Reshaping a minibinder against transaldolase A

The surface this binder covers on transaldolase A from Gammaproteobacteria spans a beta strand and neighbouring helices and loops, mixing hydrophobic side chains with charged ones.

Target sequence: MLFSFAQARACAEAGVYLISPFVGRIYDWYQARSPMDPYIVEEDPGVKSVRNIYDYFKQHRYETIVMGASFRRTEQILALTGCDRLTISPNLLKELKEKEEPVIRKLVPSSQMFHRPTPMTEAEFRWEHNQDAMAVEKLSEGIRLFAVDQRKLEDLLAAKL

Starting binder, 68 residues: SWTIRILHRDDDGTVLFLLESDNAGVLVNGPAEEVDEDNVSADDFDIEEFEDEDGEPMVVVIPNPSSQ

Backbone model:
């Protein structure tokens, strides 16, 4: 389970096939500490986190698939259309269908392209990760990282052959 | 079982489609090369379902170029 930009960048540098930043879990963490009222989707930290990861990967031409997941509100889903993947619960999917809102792409690949930076050292990763209060707190709460790395994907596919 | 439905096609040739089952939906945004609008089928994808630590669905969708 990914909660920090440093974790997402490390996965992309390692050539991981897919990462799944969790929108709703980031949202829940911030809502519990500083409730947003009124709700403004453009200020949702879970939405902003996925958008920042998506933009970074496309600007640096990483092929790692970004999958938004764990949504709490349909506004989050609609704000992230154009992401490589969005996993949606049946209840929220039903709500989206009932609203009949047009799906307008919000995430598009950046027109600016950057050269990839030198991969983070372990020290640089620990520094960047430790600057993210949510990610550090979630690790101390025993929450495990989830990512589909290339080796795990290869094992899953091999089991099917 | 999974169903597929094309929702939108952008001017740059990318396609937005929905893969859906009773337990989850996955919006997929990908290049048109992965989708033939006239013959798209859920069978064109390998779909692996997982649960995160909260029991929420996690679905990995992989195009299957050799599906028949």
């Amino acid at each position: 389970m990914l909660f920090s930009f440093a974790q997402a960048r490390a996965c992309a540098e390692a050539g991981v096939y897919l990462i799944s930043p969790f929108v709703g879990r980031i949202y829940d963490w911030y809502q519990a500490r500083s409730p947003m009222d009124p709700y403004i989707v453009e200020e949702d930290p879970g939405v902003k986190s996925v958008r920042n990861i998506y933009d970074y990967f496309k600007q640096h031409r990483y092929e790692t698939i970004v999958m938004g997941a764990s949504f709490r509100r349909t506004e989050q889903i609609l704000a992230l259309t154009g992401c490589d993947r969005l996993t949606i619960s049946p209840n929220l999917l039903k709500e989206l269908k009932e609203k009949e809102e047009p799906v307008i792409r919000k995430l598009v690949p950046s027109s600016q392209m950057f050269h990839r930076p030198t991969p983070m050292t372990e020290a640089e990763f620990r520094w960047e990760h430790n600057q993210d209060a949510m990610a550090v707190e979630k690790l101390s709460e025993g929450i495990r990282l989830f990512a589909v790395d290339q080796r795990k994907l290869e094992d899953l596919l091999a089991a099917k052959l | 079982s999974w169903t597929i439905r094309i929702l939108h096609r952008d001017d740059d040739g990318t396609v937005l489609f929905l893969l859906e089952s009773d337990n989850a939906g996955v919006l997929v945004n990908g290049p048109a090369e992965e989708v033939d609008e006239d013959n798209v089928s859920a069978d064109d994808f390998d779909i692996e379902e997982f649960e995160d630590e909260d029991g929420e669905p996690m679905v990995v969708v992989i195009p299957n170029p050799s599906s028949q």

Every structure and binding change here is computed, not measured. Each step makes one or more substitutions in the current lead, the best binder so far.

1. Q: Is Glu33→Ser positive, negative or null for affinity? A: Null, by prediction, so the starting design remains the current lead. Neither side chain keeps hold of the target from this loop position, which probably explains the indifference.

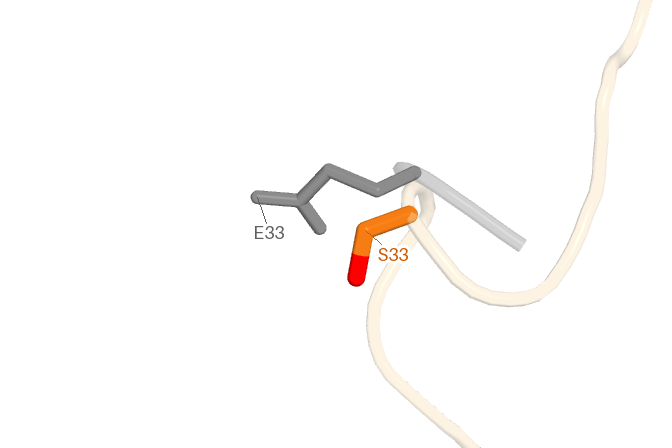
Glu33→Ser, with no target residue near enough to draw; close-ups show the old side chain gray, the new one orange and target residues blue. Dashes in these pictures mark polar contacts in a single prediction; the discussion ignores those that don't recur across predictions.

2. Q: Does Asp10→Leu + Leu18→Met + Leu27→Lys favour binding or disfavour it? A: It strongly disfavours predicted binding, and no reliable complex emerges. In the current lead, these strand residues all engage the target: Asp10 forms a salt bridge with its Arg105, Leu18 rests on its Leu93, and Leu27 lies against its Leu86 and Ile88. A charge among those last two could be costly, though no substitution is isolated.

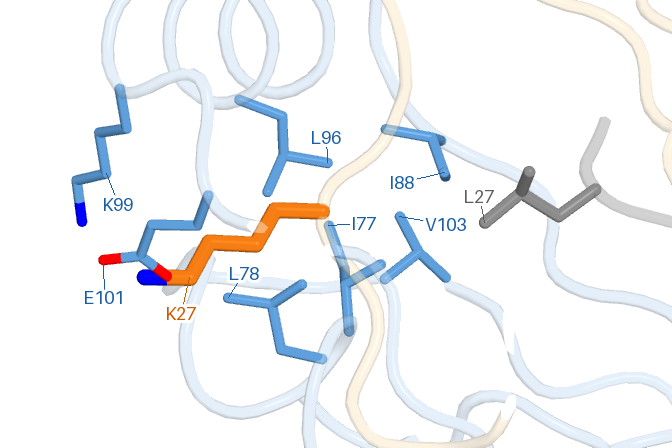
Leu27→Lys, overlaid on the earlier pose, with target Ile77, Ile88 and Leu96.

3. Q: Is Val61→Ile an improvement or a regression over the current lead? A: A regression in predicted binding. Val61, in the binder's fifth strand, makes a backbone hydrogen bond to target Arg85, whereas isoleucine only grazes target Arg85 and Tyr17. The extra carbon may nudge the backbone out of position.

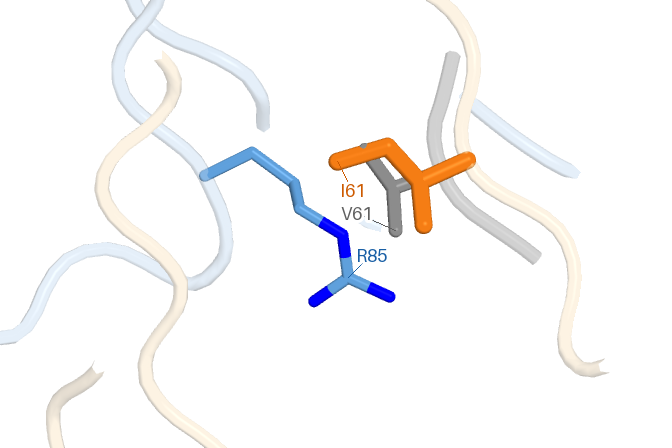
Val61→Ile beside target Arg85.

4. Q: If only improvements are kept, does Asn23→Thr + Leu27→His + Val59→Lys qualify? A: It doesn't; predicted binding falls steeply, and the binder's placement becomes uncertain. Binder Asn23 and Val59 only brush the target, but Leu27, in the third strand, pairs backbones with target Leu86. Replacing this hydrophobic leucine with something polar is again a suspect, as is the charge at position 59.

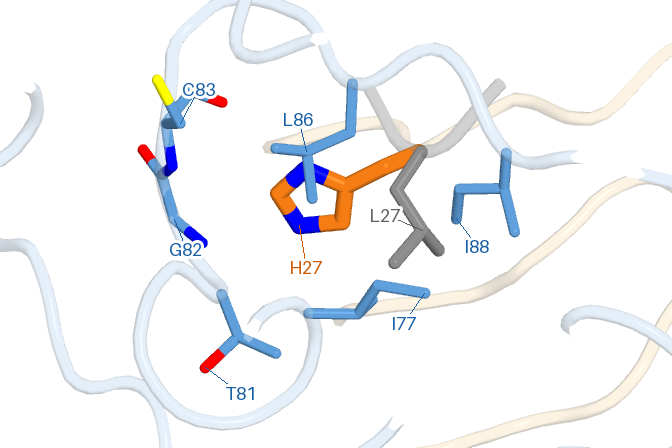
Leu27→His with target Ile77, Leu86 and Ile88.

5. Q: How does Asp10→Thr + Glu20→Asp + Asn29→Trp rate for affinity? A: Strongly negative, by prediction, with no dependable bound structure. The set removes the acid facing target Arg105, shortens the one facing target Lys97, and adds bulk where binder Asn29 meets target Gly82 and Asp84. Any of these could be responsible.

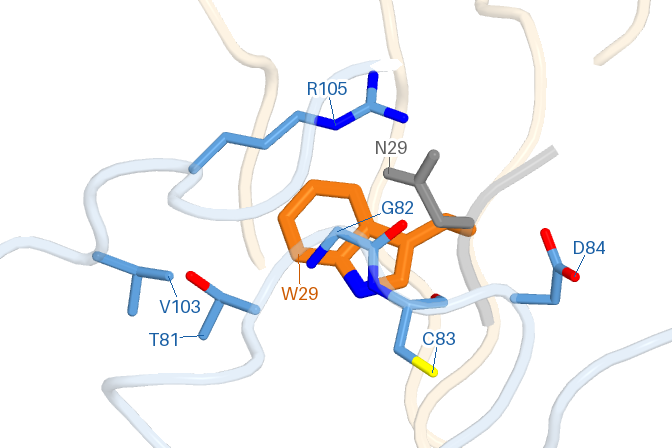
Asn29→Trp with target Gly82, Asp84 and Arg105.

6. Q: Does Val59→Thr favour binding or disfavour it? A: It heavily disfavours modelled binding, leaving the binder without a clear placement. Val59 only skims target Met67 and Thr87, so contacts hardly explain the loss. Threonine is similar in shape but polar, suggesting that this fifth-strand position needs hydrophobicity.

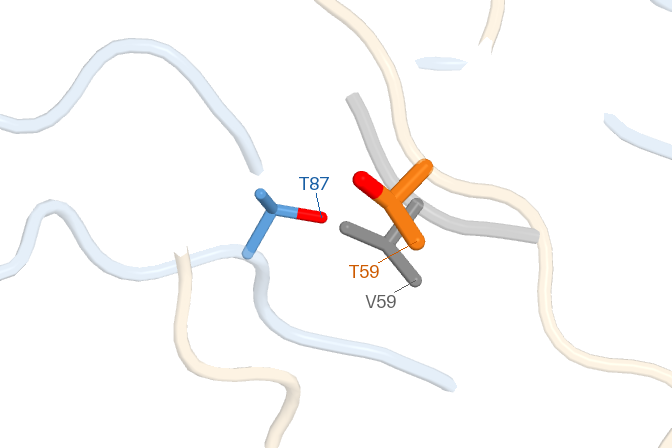
Val59→Thr beside target Thr87.

7. Q: Is Ala24→Lys + Glu48→Ser + Glu53→Pro an improvement or a regression? A: A large predicted regression. The lysine settles against target Pro90, the serine against target Leu156, and the proline against target Phe22 and Leu145. However, binder Glu48's salt bridge to target Lys160 disappears, as does binder Asp12's to target Arg105. Lost charge pairs may outweigh the new packing.

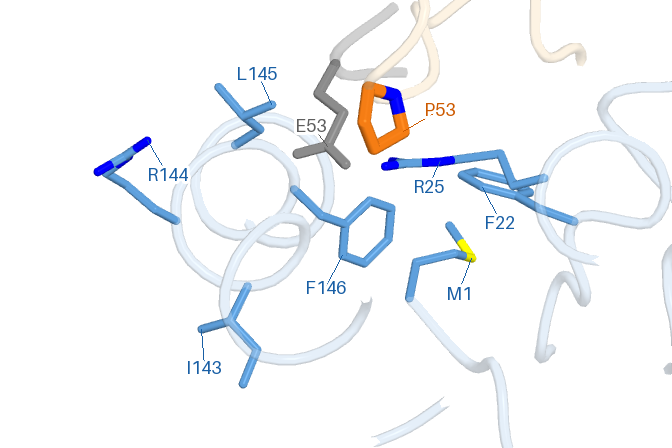
Glu53→Pro with target Phe22, Arg25 and Leu145.

8. Q: Does Asp52→Lys qualify as an improvement? A: It doesn't; predicted binding goes down. This fourth-strand residue leaves target Phe22 for target Asp149, and binder Met58 also loses Phe22. Reversing the charge may pull this region away from the aromatic ring, a loss that new contacts with target Lys152 apparently cannot repay.

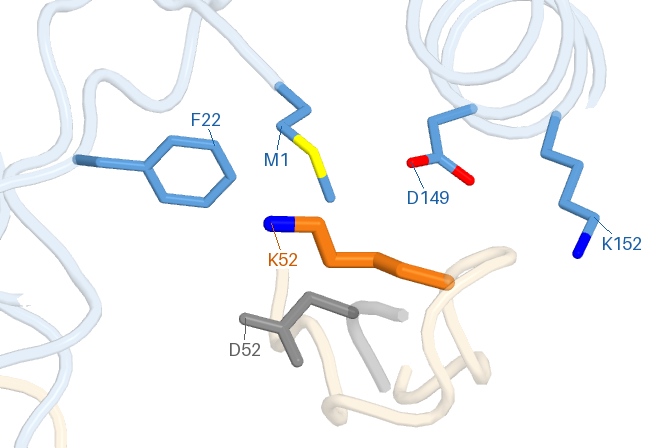
Asp52→Lys with target Phe22, Asp149 and Lys152.

9. Q: Is Gly25→Leu + Pro57→Gln + Val60→Trp positive, negative or null? A: Strongly negative for predicted affinity, and no trustworthy complex forms. Binder Gly25 pairs backbones with target Ile88, while binder Pro57 and Val60 make only glancing contacts. All three replacements are larger, so crowding is plausible.

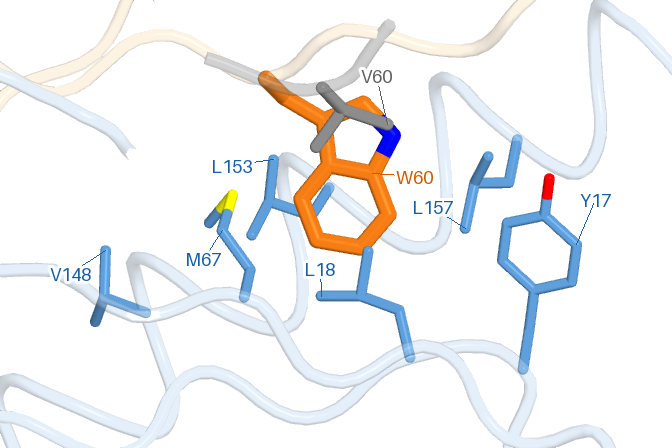
Val60→Trp with target Tyr17, Leu18 and Val148.

10. Q: Does Asn23→Arg favour binding or disfavour it? A: It favours predicted binding, and this variant becomes the current lead. Both residues merely brush target Pro90 from a binder loop. Elsewhere, binder Met58 gains target Met67, and binder Asp54 replaces Glu56 as the salt-bridge partner of target Arg72. The local contacts don't explain the gain, which may be indirect.

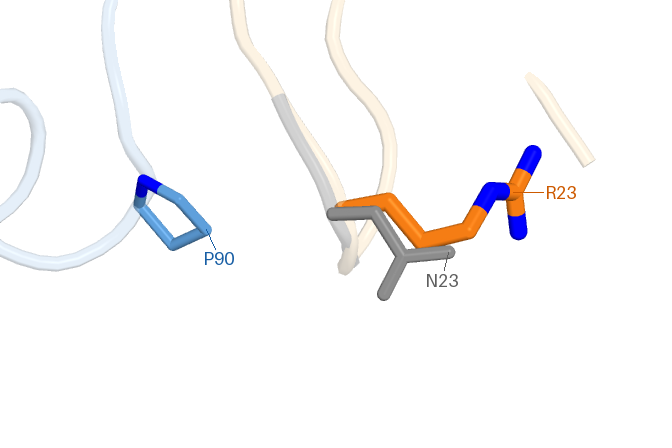
Asn23→Arg beside target Pro90.

11. Q: Is Met58→His an improvement or a regression? A: A large regression in computed binding. From the fifth strand, methionine nestles against target Phe22, Met67 and Phe146, while histidine keeps only Phe22. A rigid, polar ring probably fits this oily patch less well than a flexible, nonpolar chain.

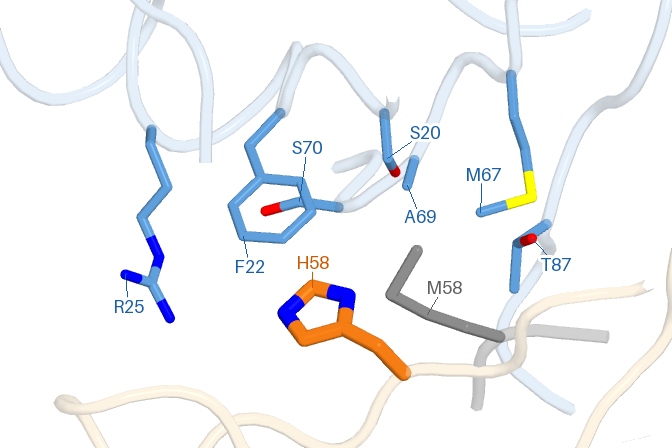
Met58→His with target Phe22, Arg25 and Met67.

12. Q: Does Asp10→Tyr + Thr14→Tyr + Glu53→Asp make the cut? A: It does; predicted binding goes up, and all three join Arg23 in the current lead. Binder Tyr10 trades a salt bridge for packing against target Arg105, and Tyr14, on the binder's next strand, lies against target Arg105 and Pro109. The shorter loop acid at position 53 loses its bridge to target Arg25. Aromatic rings suit arginine's flat charged group, a plausible source of the gain, though no substitution is tested alone.

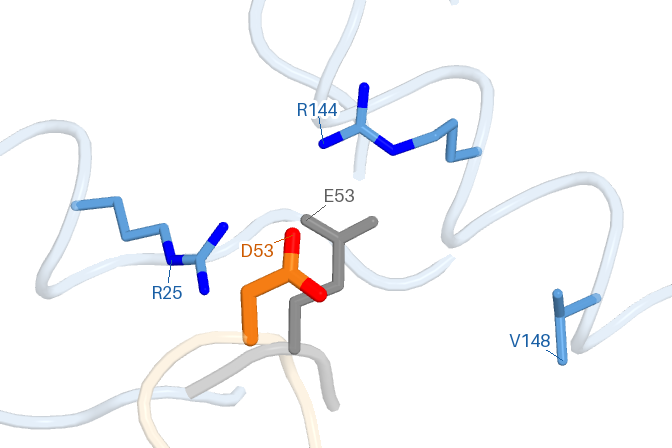
Glu53→Asp with target Arg25, Arg144 and Val148.

13. Q: How does Met58→His rate in the new current lead? A: Strongly negative again, by prediction. Histidine keeps target Phe22 but exchanges target Met67 for Ser70. Losing Met67 in both backgrounds supports the idea that hydrophobic contact matters here.

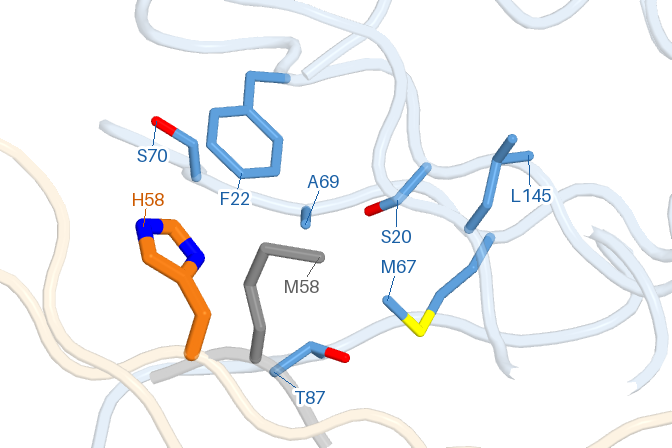
Met58→His with target Phe22, Met67 and Ser70.

14. Q: Does Leu19→Ile + Gly25→Ala + Asp54→Glu favour binding or disfavour it? A: It sharply disfavours predicted binding. Binder position 19 still has no lasting contact, Ala25 keeps the backbone bond to target Ile88, and Glu54 keeps the bridges to target Arg25 and Arg72. Binder Asp52 slips off target Phe22, but the contacts leave so large a drop mostly unexplained.

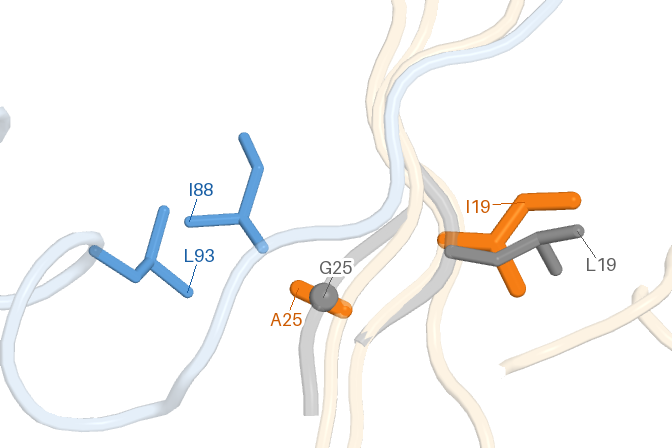
Gly25→Ala + Leu19→Ile with target Ile88 and Leu93.

15. Q: Is Pro57→Ile an improvement or a regression? A: A predicted regression. In the current lead, this fifth-strand proline sits against target Thr87 and Ser89, whereas isoleucine only grazes Thr87. Binder Asp52 also loses target Phe22, and binder Asp54 its bridge to target Arg72. Proline's rigidity may hold this stretch in place.

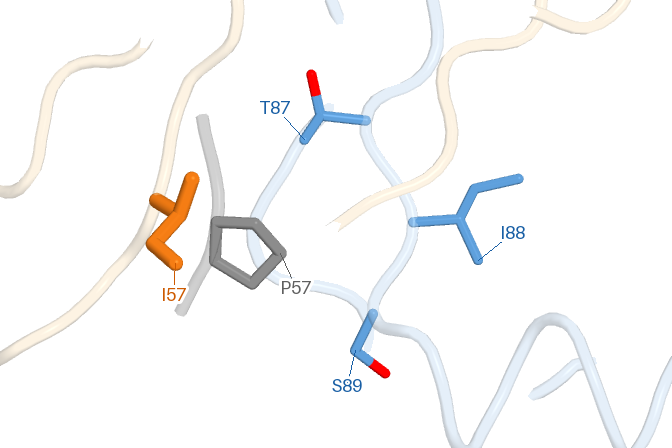
Pro57→Ile with target Thr87, Ile88 and Ser89.

16. Q: Does Asn29→Tyr + Met58→Ser + Ile62→Leu qualify as an improvement? A: It doesn't; modelled binding drops a long way. The tyrosine reaches target Arg105 but gives up asparagine's hydrogen bond to the backbone of target Gly82. The serine loses target Phe22 and Met67, and the leucine loses target Leu156. The result fits the earlier losses at position 58, although all three may contribute.

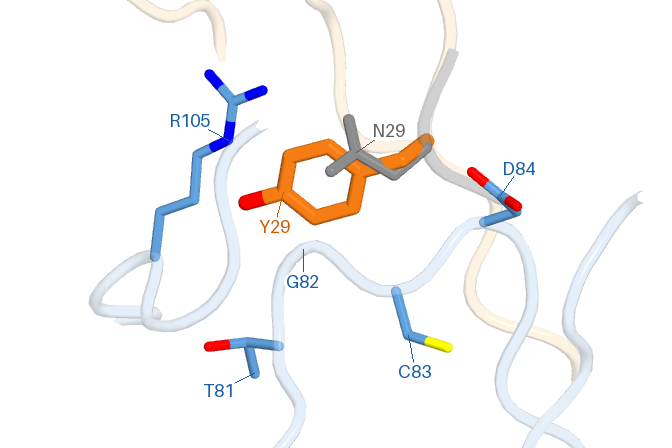
Asn29→Tyr with target Gly82, Asp84 and Arg105.

The best design comes from step 12 and carries Asp10→Tyr + Thr14→Tyr + Asn23→Arg + Glu53→Asp. It is predicted to bind far better than the start, with a confidently modelled interface.

Final sequence: SWTIRILHRYDDGYVLFLLESDRAGVLVNGPAEEVDEDNVSADDFDIEEFEDDDGEPMVVVIPNPSSQ

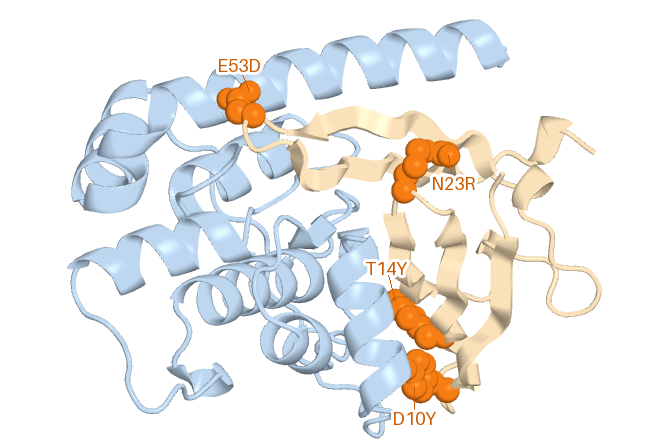
The final complex, with the target pale blue, the binder pale orange and side chains that differ from the start as orange spheres.

What does this target want? The predictions favour a strand that pairs with its own, through backbone bonds from binder Gly25, Leu27 and Asn29 to target Ile88, Leu86 and Asp84. Glycine, a hydrophobic residue and asparagine look safest there, though these positions change only in combinations. The binder's fifth strand has more direct evidence: it does best with rigid Pro57, flexible nonpolar Met58 against target Phe22 and Met67, and compact valines at 59 and 61.

Around that core, the predictions favour binder acids at 52 and 54 facing target Arg25, with Asp54 also reaching target Arg72. They also favour binder Arg23 and, as a set with Asp53, tyrosines at 10 and 14 against target Arg105. They argue against polar replacements at binder positions 58, 59 and probably 27, a positive charge at 52, and extra bulk at 61.